# Designing a minibinder for an ArsR family regulator

The target is an ArsR family transcriptional regulator from Hyphomicrobiales.

Target sequence: MNLGVDWEQVRRERARLVILRALAEQLNGSLDSSILEEVLPLSAIREDQPWIREQLKYLEKMDAIKLTVSESIMIATLTKRGRRHIDRDIAIEGVTRPPMLGE

Starting binder sequence: MSAEELIEEFYRRFQEEGGQNSLAARKLIRRLRRAGYSKEELARLFKKVAKELGLDDSAYAKAYWRSIKKAIAAQ

All structures here are computed, and each effect on binding is a prediction drawn from them, not a measurement.

## Round 1

What do L23H and S67Y do to the starting binder?

Result: The pair is predicted to be neutral. In helix 2, Leu23 rests against target Ile73, whereas His23 hydrogen-bonds to target Glu71. In helix 4, Tyr67 packs against target Ser34 and Ile35, where the small serine only grazes the surface. Gains and losses may cancel, and the starting design remains the baseline.

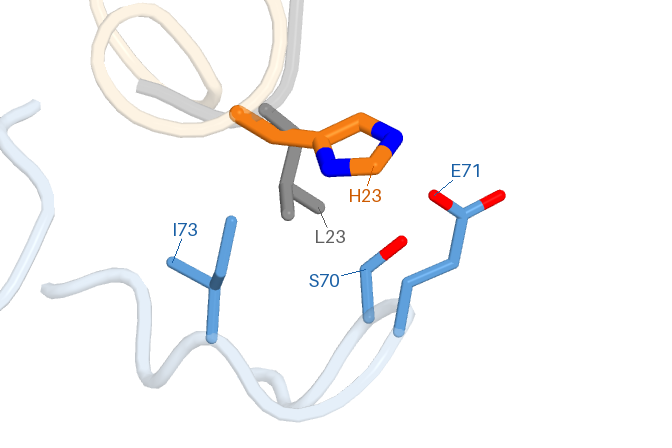
L23H beside target Ser70, Glu71 and Ile73, with the old side chain gray, the new one orange and target residues blue. Each close-up shows one of several predicted models, with close polar atoms joined by dashes; the description keeps to bonds found in a majority of the models.

## Round 2

How does the baseline respond to E16F with L23M?

Result: A deleterious effect is predicted. The binder cannot be placed reliably, so its new contacts are unknown. Phe16 removes a charge near target Asn28, and Met23 replaces the branched leucine on target Ile73 with a more flexible chain. Either could be responsible.

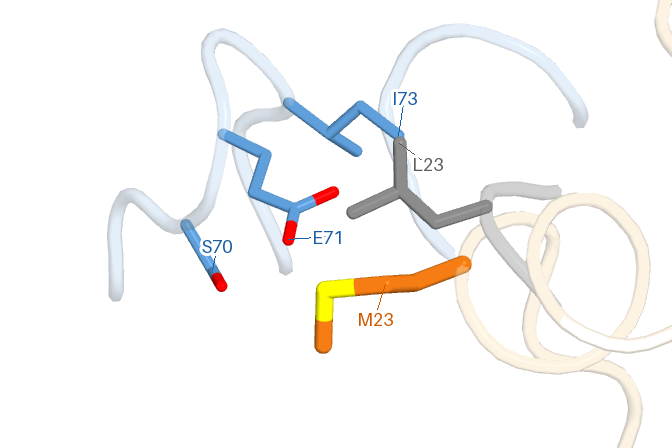
L23M near target Ser70, Glu71 and Ile73.

## Round 3

What follows from G19V and S22A?

Result: These changes are predicted to be deleterious, leaving the binding mode uncertain. Alanine lacks the hydroxyl with which Ser22 hydrogen-bonds to target Asp32. Valine may also crowd the loop where Gly19 lies near target Ser30, Leu31 and Asp32.

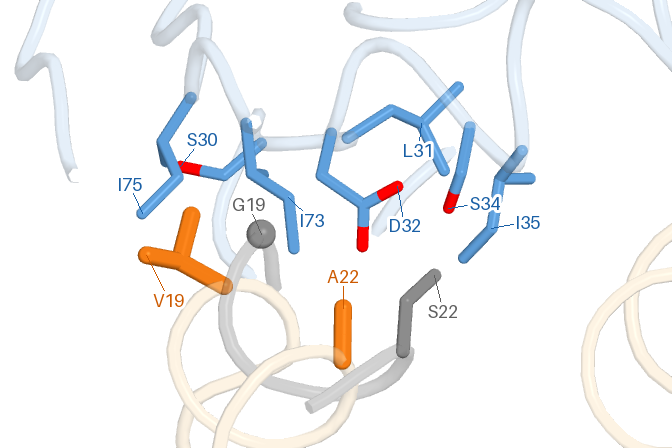
S22A and G19V near target Ser30, Leu31, Asp32 and Ile35.

## Round 4

What is the effect of E16D plus Y60G?

Result: The prediction is strongly deleterious, with no dependable binding geometry. Asp16 merely shortens a side chain at the edge of the interface. Gly60 is the likelier cause, since it removes the ring covering target Ala22, Glu25, Val39 and Leu42, and glycine tends to destabilize helices.

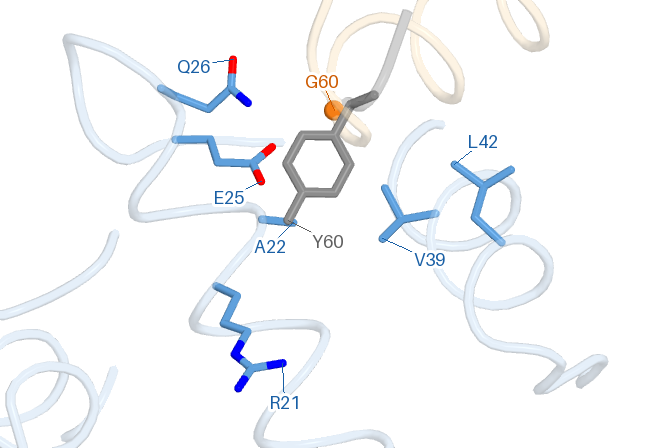
Y60G facing target Ala22, Glu25, Val39 and Leu42.

## Round 5

How do R26D and R66D fare?

Result: Together they are predicted to be highly deleterious, and the complex is poorly defined. Binder Arg26 hardly meets the target, but Arg66 forms a salt bridge with target Glu38. Aspartate there would put like charges together, a plausible source of the loss.

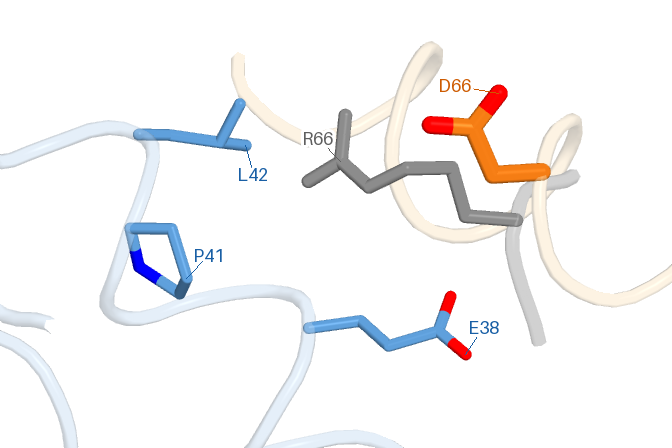
R66D near target Glu38, Pro41 and Leu42.

## Round 6

What happens with S22Y and A59M?

Result: This combination is predicted to be deleterious. Tyr22 keeps the backbone hydrogen bond to target Asp32 and packs on target Ser34 and Ile73, but loses serine's side-chain bond. Met59, like alanine, only brushes target Leu42, while binder Lys70 stops packing on target Glu38. The added bulk apparently fails to repay these losses.

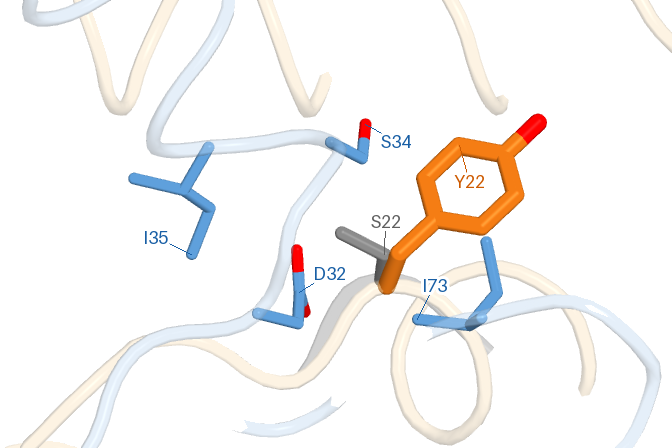
S22Y among target Asp32, Ser34, Ile35 and Ile73.

## Round 7

What comes of pairing E16L with L23R?

Result: The computed effect is deleterious, and no trustworthy arrangement emerges. Leu16 puts a hydrophobic group near polar target Asn28, while Arg23 brings a charge to the contact with hydrophobic target Ile73. Either mismatch could matter.

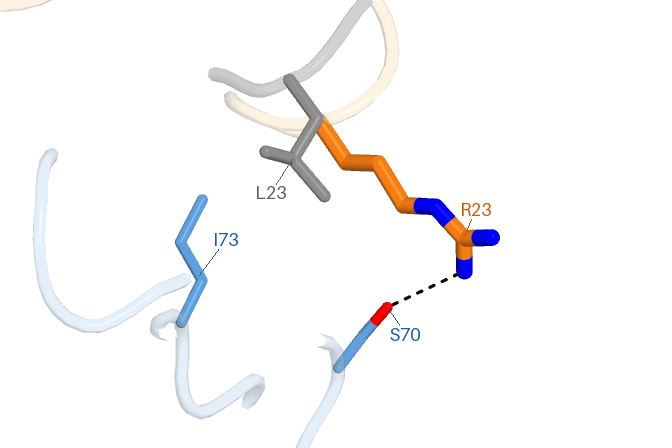
L23R beside target Ser70 and Ile73.

## Round 8

How do G19A and K70Q affect the baseline?

Result: They are predicted to be strongly deleterious, with the binder's placement unresolved. Uncharged glutamine cannot reproduce Lys70's salt bridge to target Glu38. The loop may also need glycine's small size or backbone freedom at 19, though neither change is tested alone.

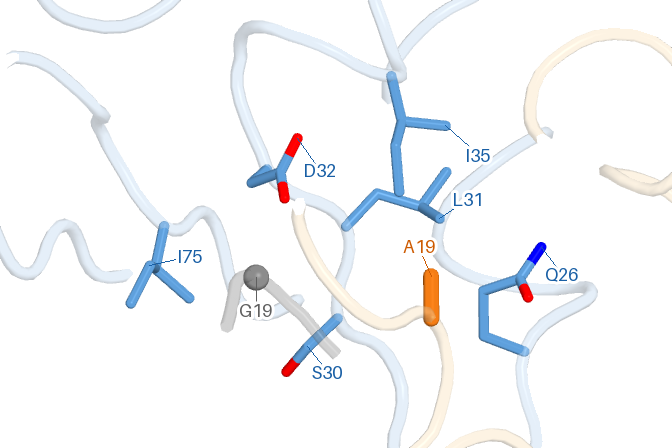
G19A laid onto the baseline pose, near target Ser30, Leu31 and Asp32.

## Round 9

What do Y60L and K62H bring?

Result: The outcome is predicted to be deleterious. Where Tyr60 packs firmly, Leu60 makes only glancing contacts, including with target Ala22, Glu25 and Val39. His62 loses lysine's light touch on target Leu42. Helix 4 seems to sit more loosely.

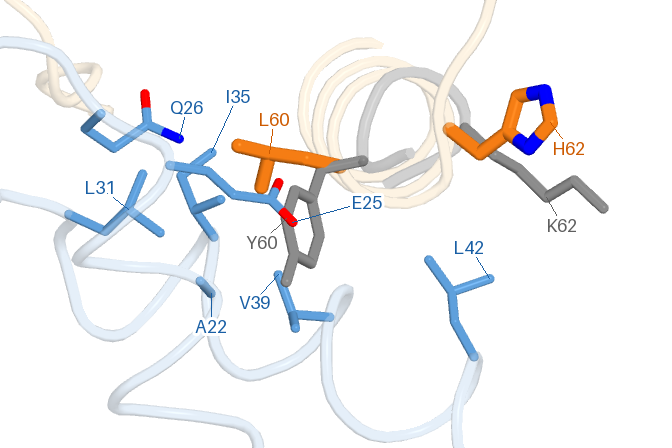
Y60L and K62H near target Ala22, Glu25, Val39 and Leu42.

## Round 10

What if the binder carries G18L and R66P?

Result: A severely deleterious effect is predicted, without a credible docked structure. Proline removes Arg66's salt bridge to target Glu38 and probably distorts helix 4. Leu18 may also strain the loop near target Asn28 and Ser30.

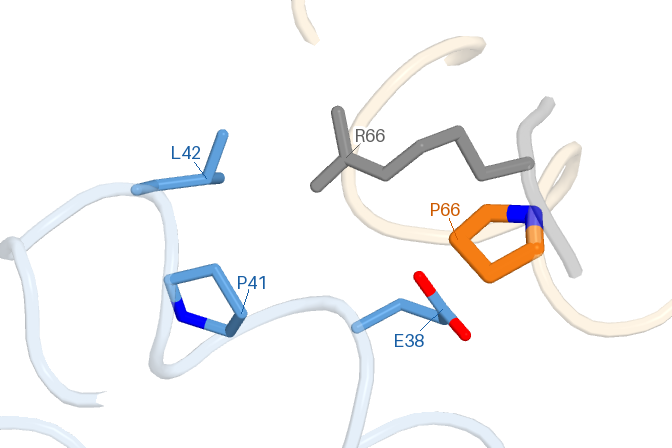
R66P laid onto the baseline pose, near target Glu38, Pro41 and Leu42.

## Round 11

Where do F14S and N21Q lead?

Result: The pair is predicted to be beneficial and becomes the baseline. Ser14, in helix 1, gives up phenylalanine's faint contact with target Ile35. Gln21, like asparagine, only skims target Asp32 and Ile35. Nearby, the backbone of binder Gly18 gains a hydrogen bond to target Asn28, while binder Gln20 stops packing on target Ile75. The loop may settle differently, but the changed residues' own contacts do not explain the gain.

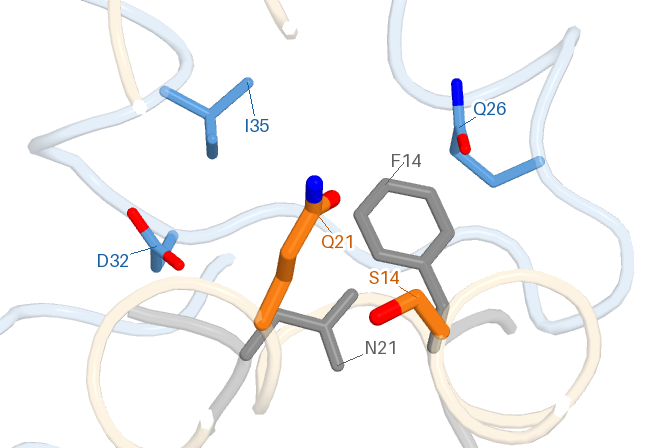
N21Q and F14S near target Gln26, Asp32 and Ile35.

## Round 12

How does this baseline take A59V with Y60L?

Result: The changes are predicted to be beneficial, and both are carried forward. Val59 packs on target Leu42, which alanine scarcely reaches. Leu60 trades tyrosine's contacts with target Ala22, Val39 and Leu42 for Gln26 and Leu31, keeping Glu25. Binder Ser14, Glu17 and Gln21 gain hydrogen bonds to target Gln26, Asn28 and Ser30, respectively, although binder Lys70 loses a salt bridge to target Glu37.

Y60L also appears in round 9, so its value probably depends on its surroundings. Here Val59 may cover what the tyrosine leaves bare.

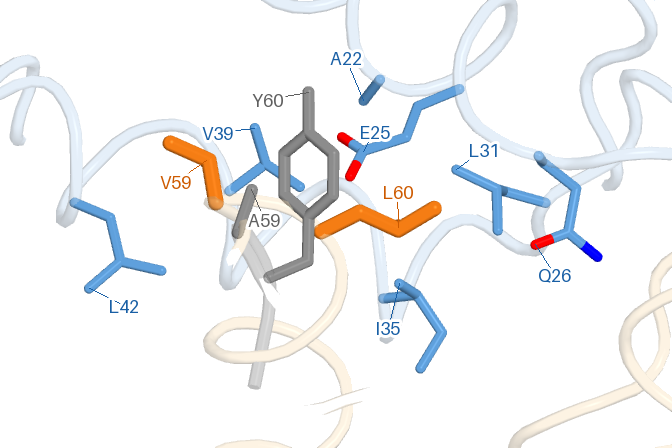
Y60L and A59V near target Glu25, Gln26, Leu31 and Leu42.

## Round 13

What is the outcome of S22N and L23R?

Result: They are predicted to be deleterious. Arg23 turns leucine's packing on target Glu71 into a salt bridge. Asn22 packs on target Ser34 and keeps the backbone bond to target Asp32, but loses the side-chain bond. As in round 6, that loss may outweigh the new contacts.

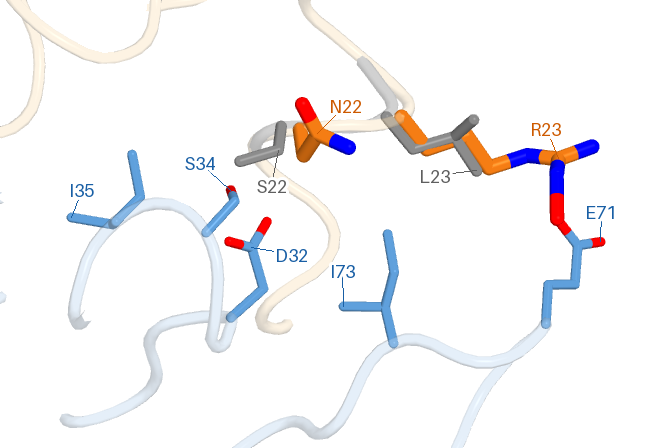
S22N and L23R near target Asp32, Ser34, Glu71 and Ile73.

## Round 14

How do Q21D and S67R play out?

Result: The prediction is sharply deleterious, and the binder finds no convincing position. In the baseline, Gln21 hydrogen-bonds to the target backbone at Ser30 and Asp32 and packs on target Leu31. Aspartate is shorter, lacks the amide donor and may be repelled by Asp32. Arg67 might also crowd target Ile35.

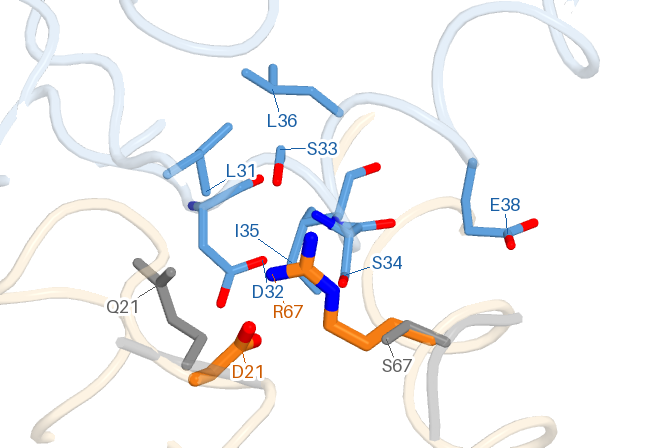
Q21D and S67R laid onto the baseline pose, near target Leu31, Asp32, Ile35 and Glu38.

## Round 15

What do Q20A and R26K do?

Result: The pair is predicted to be strongly beneficial and forms the new baseline. Ala20 gives up glutamine's hydrogen bond to target Ser70 and lies lightly against target Asp32, Ile73 and Ile75. Neither arginine nor lysine at binder position 26 holds a steady contact. Binder Lys27 gains a salt bridge to target Glu71, while binder Glu17 loses its bond to target Asn28. A smaller residue at 20 may let helix 2 seat better, but the credit cannot be divided.

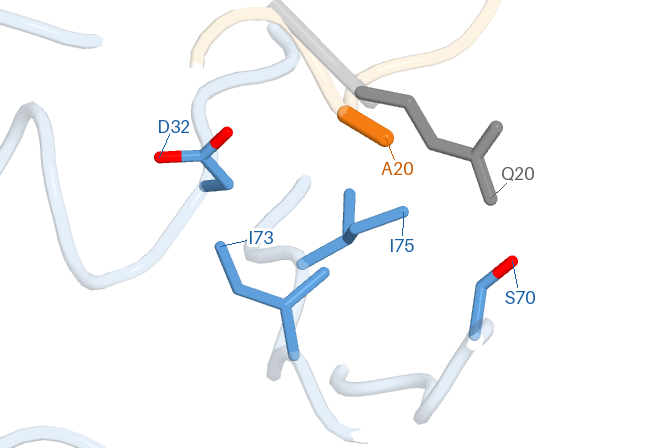
Q20A near target Asp32, Ser70, Ile73 and Ile75.

## Round 16

What happens under K27E and L60I?

Result: A strongly deleterious effect is predicted. Glu27 loses the salt bridge to target Glu71 and may repel it. Ile60 packs on target Ala22 and Glu25, leaving Gln26 and Leu31, perhaps because it branches closer to the backbone than leucine. Binder Ser14 and Tyr64 both lose their hydrogen bonds to target Gln26.

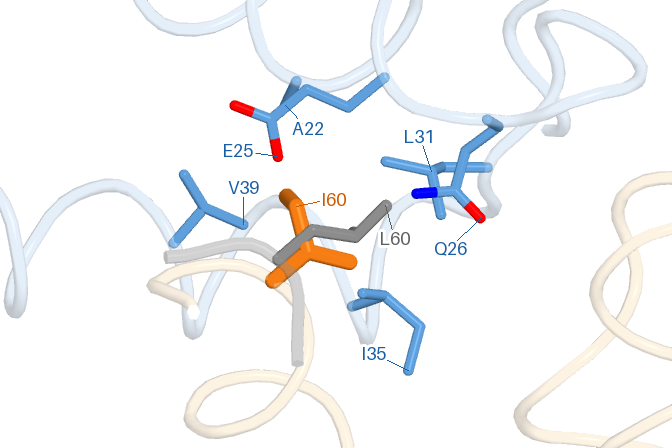
L60I near target Ala22, Glu25, Gln26 and Leu31.

## Round 17

How do E16K and R66K compare with the baseline?

Result: They are predicted to be neutral, so the baseline stands. Lys16 packs on target Leu27 and bonds through its backbone to target Asn28, both of which glutamate only grazes. Lys66 keeps arginine's packing on target Glu38 and Leu42 but loses the salt bridge. That loss may offset the gains, which include hydrogen bonds from binder Ser22 and Ser67 to target Ser34.

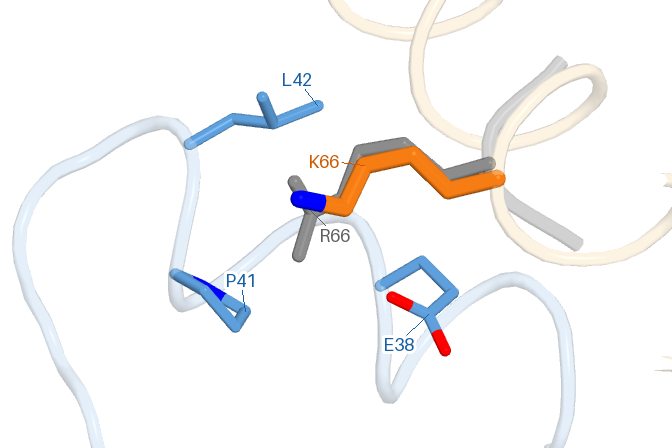
R66K near target Glu38, Pro41 and Leu42.

## What this target wants from a binder

The best design comes from round 15 and carries F14S, Q20A, N21Q, R26K, A59V and Y60L. Its interface is confidently modelled, and it is predicted to bind far better than the start.

Final binder sequence: MSAEELIEEFYRRSQEEGGAQSLAAKKLIRRLRRAGYSKEELARLFKKVAKELGLDDSVLAKAYWRSIKKAIAAQ

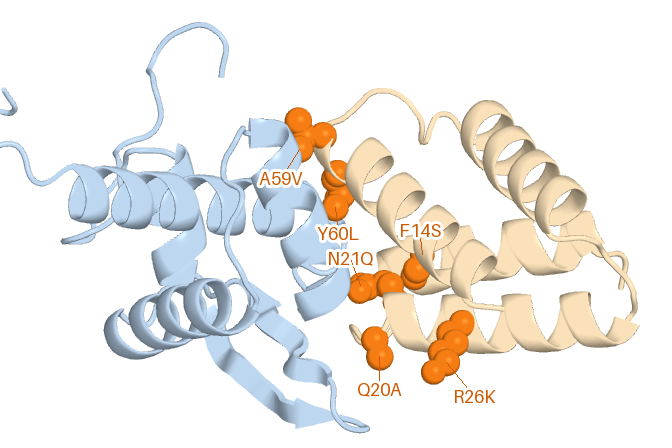
The final complex, with the target pale blue, the binder pale orange and side chains that differ from the start as orange spheres.

The predictions favor a hydrogen-bonding segment along target residues 26 to 32. Binder Ser14, Gln15, Gly18 and Gly19 contribute through their backbones, Gln21 reaches the target backbone with its amide, and Ser22 offers a small hydroxyl to target Asp32. Small Ala20 and hydrophobic Leu23 sit near target Ile73.

On helix 4, they favor hydrophobic packing: Val59 on target Leu42, Leu60 on target Leu31 and Ala63 on target Val39. Binder Tyr64 covers target Leu31 and Ile35 while hydrogen-bonding to Gln26. Positive side chains suit the target's acids, with binder Lys27 facing Glu71 and binder Arg66 and Lys70 facing Glu38.

Because the changes come in pairs, individual blame is uncertain. Still, the predictions argue against replacing Gly18, Gly19, Ser22 or Lys70, against acids at binder positions 21, 27 and 66, and against arginine at 23, glycine or isoleucine at 60 and proline at 66.